# Substitutions in a Minibinder Against Peptide Deformylase

The target is peptide deformylase from Roseobacteraceae.

Target sequence, possibly one domain of the protein: MAGVRSMIRTMREILTILEHPHPCLRTVCAPAKGEVNGLIRGMFDAMYRAPGRGLAAPQVGEPIRLFVMDPSWRDGLPDPRVFVNPEIVARQGHQVNEEACLSIPGTTRRLERARRVVLAYDGRNGRRQESFEGFVAAIVQHEVDHLDGVLILDHPQAA

Starting minibinder: SEEKEATRRELEEAKSLYEDAKRVLRIRSKRYREVKASGKSPEYAAQALKTVRQLKALIAKLREAMRGLTEKLKQ

The two are predicted to dock like this:
Amino acid sequence: MAGVRSMIRTMREILTILEHPHPCLRTVCAPAKGEVNGLIRGMFDAMYRAPGRGLAAPQVGEPIRLFVMDPSWRDGLPDPRVFVNPEIVARQGHQVNEEACLSIPGTTRRLERARRVVLAYDGRNGRRQESFEGFVAAIVQHEVDHLDGVLILDHPQAA
Amino acid sequence: SEEKEATRRELEEAKSLYEDAKRVLRIRSKRYREVKASGKSPEYAAQALKTVRQLKALIAKLREAMRGLTEKLKQ
């Protein structure tokens, strides 16, 4: 256990959250192909240690279309979710939220987002669609932006 | 035995991490080559190379660890 634990820590160092203006954060990510389970584990570990509620693969140096989220773990209600090759296929309504980004420490922006989104993604048994609303929809839009090289800095600030 | 079960669990964890490290190495090696070829960010290329080297070293250590754990289970 001690030897393998040391190697787990080394992997954590390799999957450190990258900070703006690192060029990986501006990459339009390629589709995720093949097995990503080890990357997913590393991404959740990084997200929880930060701490955060969402993390996109380019934030750990992997420019593929993959993000993870857990919107409620800090409230004692963990709900870890993984989205492979996600695409927002519908947007409805408006909301304004204060957003922070793990890759831009110390910065908060008030952003307009759709209030509801429908997200398509690769599931275990094929392509799936799922609706998200409110705060969780804001997380989803934030993380999908990362896959297109878009940061909260790129959005106009809401009043 | 409890010791053998713990060793088997450690071996499975090492195998899982080994496969993870290999996948990350493939992706990071590709990115290193792309950044190097672009010539646009020498410091990013150097960091990417450092990461590739770290992954190769980790994989070698995991291979040795898996070999040792497998031998331990034969006893």

Every structure and outcome here is a computed prediction, and none has been measured in an experiment.

## Mutant 1: L58Y

Which way does affinity for the target move with L58Y?

Result: Sharply downward, in the prediction.

Leu58, on the binder's second helix, rests against the target's Met7, Thr10 and Met11. With tyrosine there, no reliable binding arrangement emerges. Leucine suits this greasy, methionine-rich surface, and a rigid ring tipped with a hydroxyl is probably too bulky for it. The starting sequence remains the working design, the best so far and the base for the next mutant.

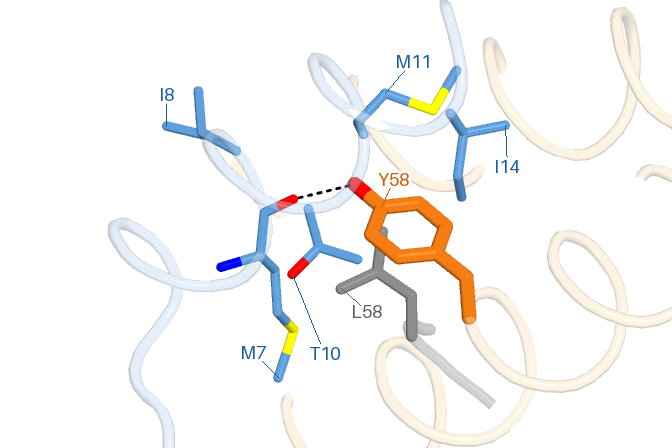
L58Y, with the old side chain in gray and the new one in orange, beside target residues in blue, including Met7, Thr10 and Met11. Only one of the repeated predictions is pictured each time, with dashes for its possible hydrogen bonds; the text goes by what most predictions agree on, which may be fewer bonds.

## Mutant 2: L17A/Q54E

Could L17A/Q54E weaken the interaction with the target?

Result: Yes, it is predicted to weaken it greatly.

Leu17, on the binder's first helix, nestles among the target's Met7, Ile8 and Met11, while Gln54, on the second, touches target Ile14. The mutant cannot be placed on the target with confidence. Alanine removes most of a hydrophobic side chain, and glutamate puts a charge beside a nonpolar residue. Either could be responsible, and neither is kept.

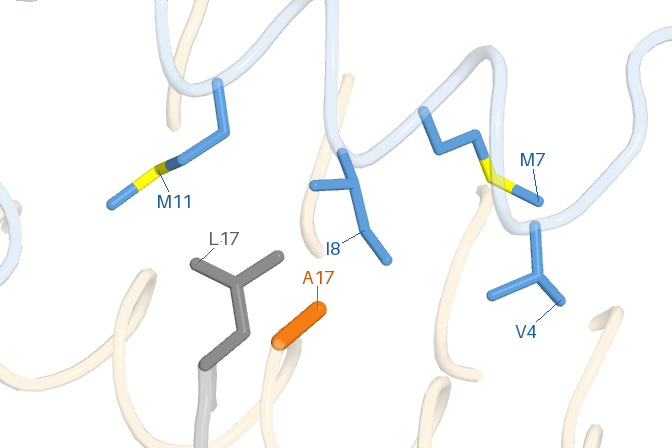
L17A beside the target's Val4, Met7, Ile8 and Met11.

## Mutant 3: D20T/R28Y

With D20T/R28Y, is binding tightened or loosened?

Result: Much loosened, by the look of the prediction.

Both positions lie on the binder's first helix. Asp20 forms a salt bridge, a close pairing of opposite charges, with target Arg41. Arg28 forms one with target Glu62 and hydrogen-bonds to the target's backbone at Ile14 and Val60. Threonine and tyrosine are uncharged, which may be why no convincing complex forms, though their effects cannot be separated. Both are dropped.

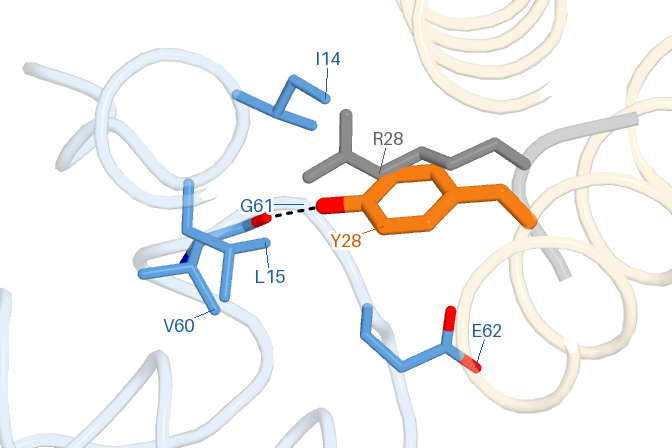
R28Y near the target's Ile14, Val60 and Glu62.

## Mutant 4: R31I/L55K

How does R31I/L55K rate as a change to binding?

Result: Very harmful, as modelled.

Arg31, on the binder's first helix, leans on target Pro63, and Leu55, on the second, lies against target Ile14. After the substitutions, the binder has no dependable placement. Isoleucine lacks arginine's reach, and lysine brings a charge into a hydrophobic contact, so either is a plausible cause. The working design is unchanged.

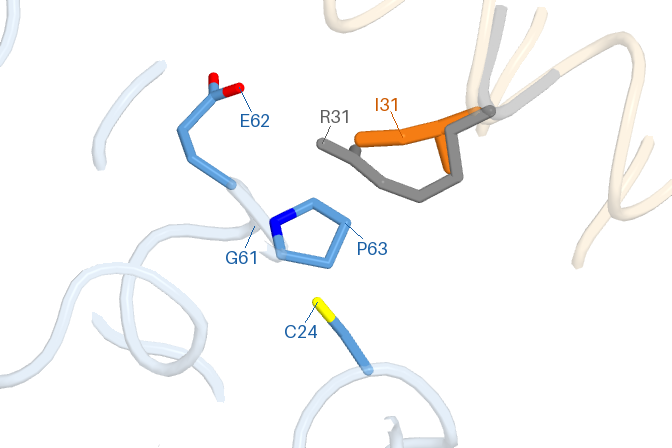
R31I, with the mutant overlaid on the earlier design's pose, near the target's Cys24, Glu62 and Pro63.

## Mutant 5: D20E

In which direction does D20E move the affinity?

Result: Downward, and the predicted fall is large.

The binder's Asp20 sits against target Gly38 while pairing with target Arg41. Glutamate keeps the charge and adds just one methylene group, yet no trustworthy complex results. This suggests that side-chain length matters here, even when the charge is preserved. Asp20 stays.

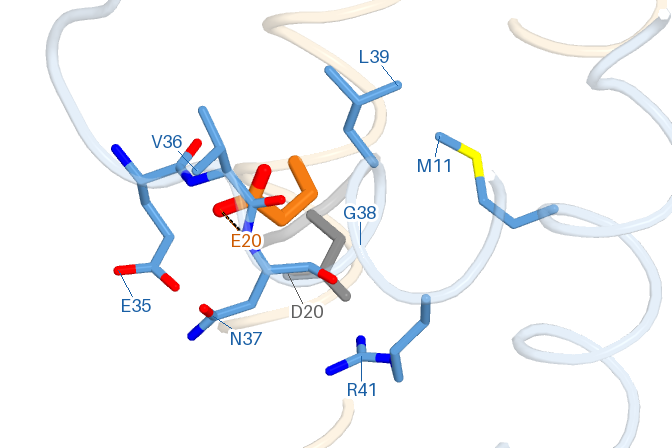
D20E among target residues including Met11, Gly38 and Arg41.

## Mutant 6: Y44W

Could Y44W weaken the interaction?

Result: Unlikely; it is predicted to strengthen it greatly.

Tyr44, on the binder's second helix, touches the target's His22 and Pro23. Tryptophan holds those contacts and extends to Cys24 and Pro63. Prolines pack well against aromatic faces, and the larger ring system seems to span this patch more fully.

Elsewhere, binder Gln47 gains a hydrogen bond to target His22, binder Thr51 meets target Ile14, and binder Arg31 meets target Glu62. Binder Glu10 lets go of target Met1. Y44W joins the working design.

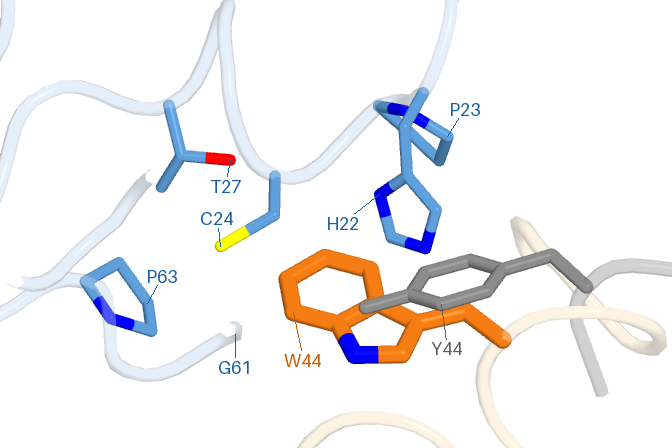
Y44W with the target's His22, Pro23, Cys24 and Pro63.

## Mutant 7: E13L

Does E13L tighten or loosen binding?

Result: Seemingly neither; predicted binding is about the same.

Glu13, on the binder's first helix, lies against the target's Val4 and Ile8, and leucine does likewise. Binder Ala14 picks up a contact with Val4, while binder Arg23 loses its salt bridge to target Glu35. Leucine looks like the more natural partner for these nonpolar residues, but it brings no net gain and is not kept.

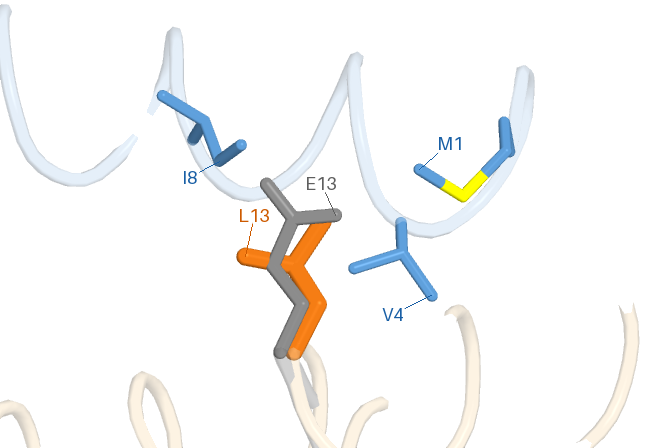
E13L beside the target's Met1, Val4 and Ile8.

## Mutant 8: I27M

How should I27M be rated for binding?

Result: Beneficial, according to the prediction.

Ile27, on the binder's first helix, contacts the target's Leu39 and Glu62. Methionine keeps Leu39 and trades Glu62 for Val36, a more hydrophobic neighbor. Its flexible chain may fit better in this setting, but the contacts are an incomplete explanation, since others disappear: binder Arg23, Val24 and Arg31 lose interactions with target Glu35, Gly38 and Glu62, respectively. The working design now carries I27M/Y44W.

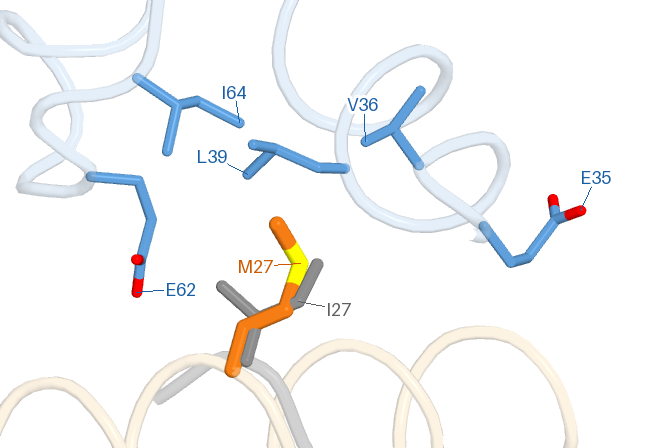
I27M near the target's Val36, Leu39 and Glu62.

## Mutant 9: D20E

Which way does affinity move when D20E is made in the I27M/Y44W design?

Result: Steeply downward, as computed.

This time the complex can be inspected. Binder Glu20 retains aspartate's contact with target Gly38 and its salt bridge to Arg41, and also reaches Met11. Several neighboring contacts return, including the bridge from binder Arg23 to target Glu35. These contacts do not explain the decline, but glutamate has now fared badly in two backgrounds. Asp20 is retained.

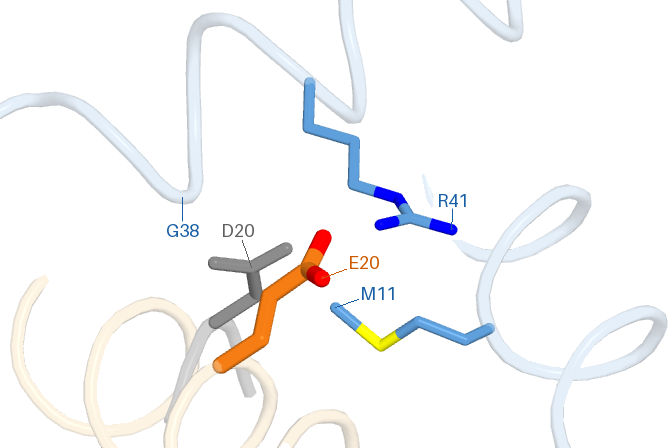
D20E with the target's Met11, Gly38 and Arg41.

## Mutant 10: E13D/R23G

Might E13D/R23G weaken the interaction?

Result: Unlikely; it is expected to strengthen it.

Binder position 13 only grazes target Val4, whether as glutamate or aspartate. Arg23, further along the first helix, touches target Glu35 but also sits near the positively charged target Arg41. Glycine makes no lasting contact there. Meanwhile, binder Lys61 gains a contact with target Met7.

Relief of repulsion between the arginines is a reasonable explanation, although neither substitution is tested alone. Both enter the working design.

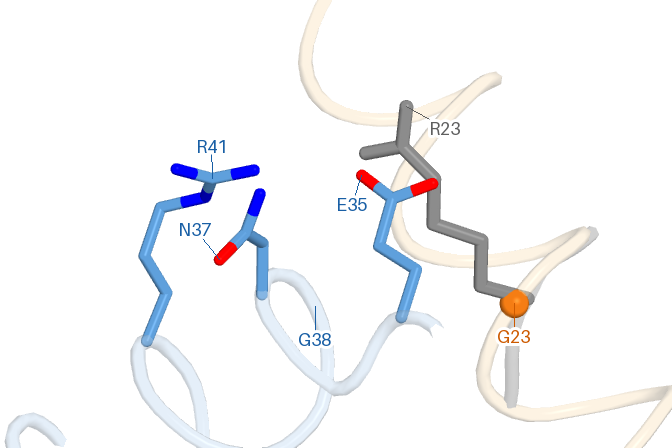
R23G near the target's Glu35, Asn37, Gly38 and Arg41.

## Mutant 11: M27I

With M27I, does binding become tighter or looser?

Result: Neither, as far as the prediction shows.

Restored to binder position 27, isoleucine now touches the target's Val36 and Leu39, as methionine does, along with Glu62. Binder Arg31 also settles against Glu62. Methionine's earlier advantage thus seems to depend on the surrounding sequence, perhaps because both side chains can now reach Val36. Met27 stays.

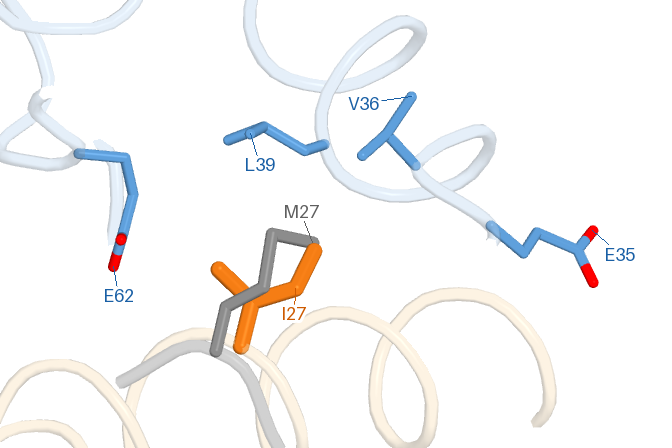
M27I beside the target's Val36, Leu39 and Glu62.

## Mutant 12: T51V

How does T51V rate as a modification to binding?

Result: Harmful, the prediction suggests.

Thr51, on the binder's second helix, rests on target Ile14. Valine is similar in size and more hydrophobic, yet it only brushes that residue. Binder Val24 loses target Leu15 and binder Lys61 loses target Met7, while binder Arg28 gains target Gly61. Swapping a hydroxyl for a methyl may shift how the helices sit. Thr51 is kept.

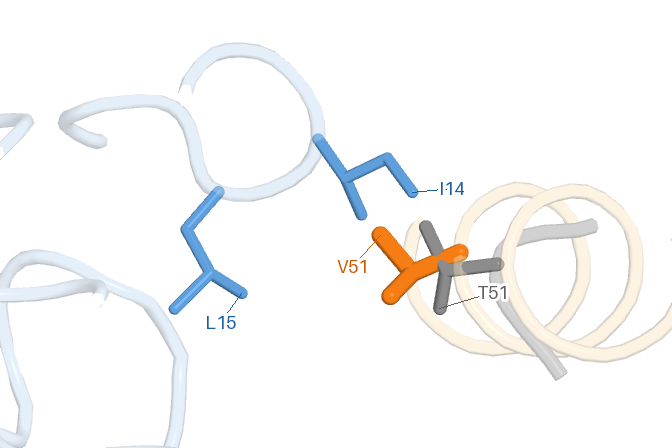
T51V with the target's Ile14 and Leu15.

## Mutant 13: R28L/R31K

Where does affinity go with R28L/R31K?

Result: Far downward, in the prediction.

Both binder arginines form salt bridges with target Glu62. Arg28 also hydrogen-bonds to the backbone of target Val60, and Arg31 lies against target Pro63. The mutant finds no well-defined position on the target. Leucine's side chain can make neither polar interaction, while lysine keeps the charge but lacks arginine's broad, flat tip. The blame cannot be divided, and both arginines stay.

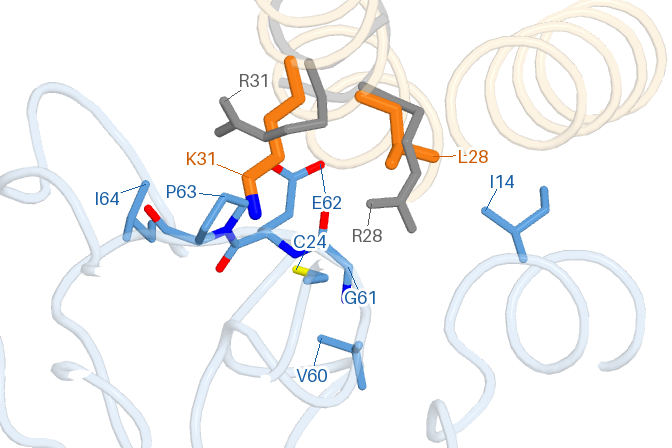
R28L/R31K, overlaid on the earlier design's pose, near the target's Val60, Glu62 and Pro63.

## Mutant 14: A21M/L55H

Could A21M/L55H weaken the hold on the target?

Result: Yes, a large weakening is predicted.

Ala21, on the binder's first helix, skims target Met11, and methionine makes only glancing contact with Met11 and Ile14. Binder His55 touches Ile14 as leucine does, and binder Leu58 joins it. However, binder Val24, Trp44 and Thr51 lose target Leu15, Pro63 and Ile14, respectively. Extra bulk at 21, a polar ring at 55, or both may unsettle the wider fit. Neither is kept.

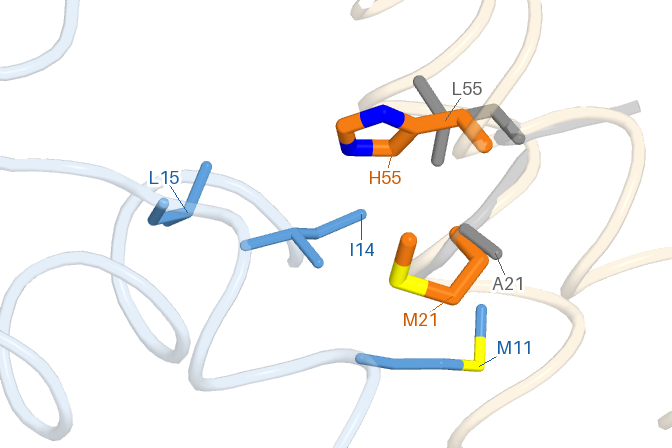
A21M/L55H beside the target's Met11, Ile14 and Leu15.

## Mutant 15: D20Y/R31Y

Is binding tightened or loosened by D20Y/R31Y?

Result: Greatly loosened, as modelled.

Binder Tyr20 touches the target's Met11, Leu15, Gly38 and Gly42, but gives up aspartate's salt bridge to Arg41. Binder Tyr31 has no consistent partner, where arginine engages target Glu62 and Pro63. On the binder's second helix, Trp44, Gln47 and Thr51 also lose contacts. New aromatic packing apparently cannot make up for these combined losses, and the working design stands.

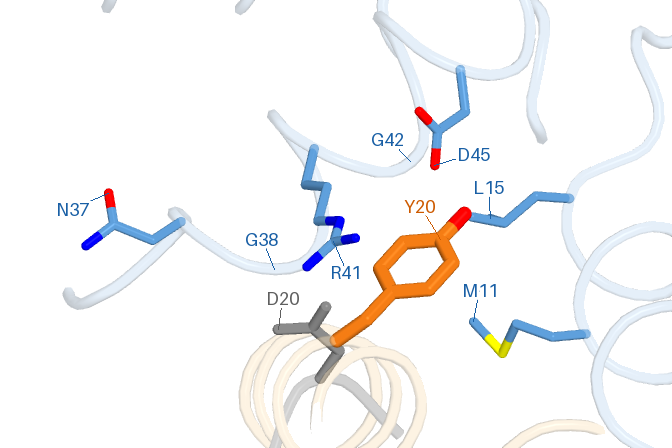
D20Y among the target's Met11, Leu15, Gly38, Arg41 and Gly42.

## Mutant 16: K61Q

What rating does K61Q earn for binding?

Result: Neutral, going by the prediction.

Lys61, on the binder's second helix, lies against target Met7, and glutamine preserves that contact. It probably relies on the carbon stretch that both side chains share, with little role for the charge. Lys61 remains.

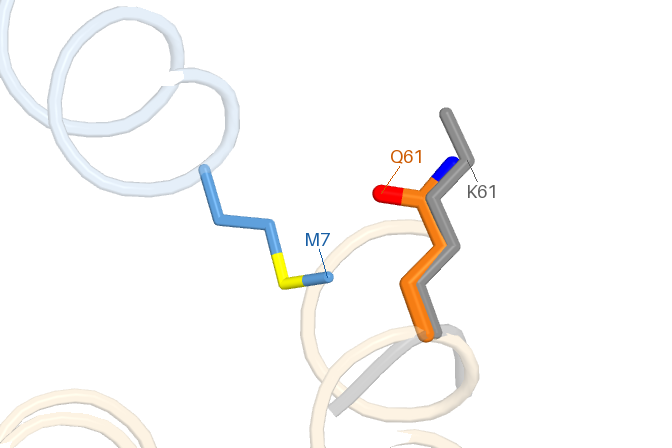
K61Q next to the target's Met7.

## Mutant 17: R26H

Which direction does affinity take with R26H?

Result: Neither; predicted affinity stays about where it is.

Arg26, on the binder's first helix, makes only faint contact with target Glu35, and histidine makes none that persists. The position seems peripheral to the interface. R26H is not carried forward.

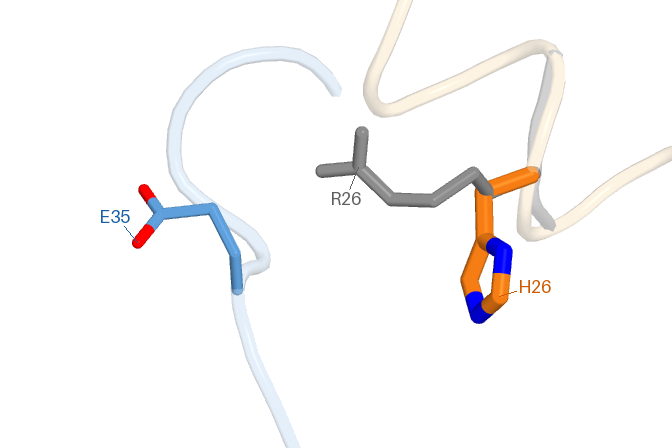
R26H near the target's Glu35.

## The Best Design: E13D/R23G/I27M/Y44W

The best design overall is mutant 10. It is predicted to bind far better than the starting sequence, and its interface is modelled with confidence.

Final sequence: SEEKEATRRELEDAKSLYEDAKGVLRMRSKRYREVKASGKSPEWAAQALKTVRQLKALIAKLREAMRGLTEKLKQ

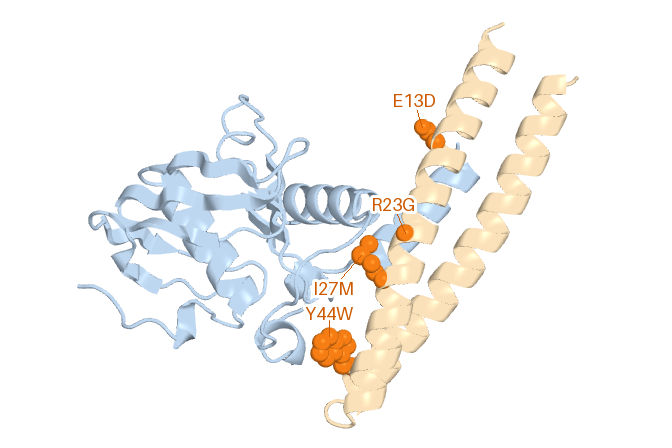
The whole final complex, with the target in pale blue, the binder in pale orange and the side chains that differ from the start as orange spheres.

## What This Target Wants From a Binder

The predictions favor aliphatic side chains against the target helix bearing Met7, Met11 and Ile14. The binder's Leu17, Leu55, Leu58 and Leu62 cover this surface, with Thr51 and Gln54 also meeting Ile14. At binder position 44 they favor tryptophan, the largest gain in the series, which spans the target's His22, Pro23, Cys24 and Pro63 while binder Gln47 hydrogen-bonds to His22. At binder position 27, either methionine or isoleucine suits target Val36 and Leu39 in the final background.

They also favor closely matched charges: a short aspartate at binder position 20 for target Arg41, and arginines at 28 and 31 for target Glu62 and the nearby backbone. Keeping positive charge at binder position 23 away from target Arg41 may help too. Binder positions 13, 26 and 61 tolerate the substitutions tried.

The predictions argue against tyrosine at binder position 58, glutamate at 20 and valine at 51. Paired substitutions also warn, less specifically, against shrinking Leu17, making position 55 polar or replacing the residues that pair with target Arg41 and Glu62. Even a conservative substitution that adds contacts can lower predicted affinity for this target.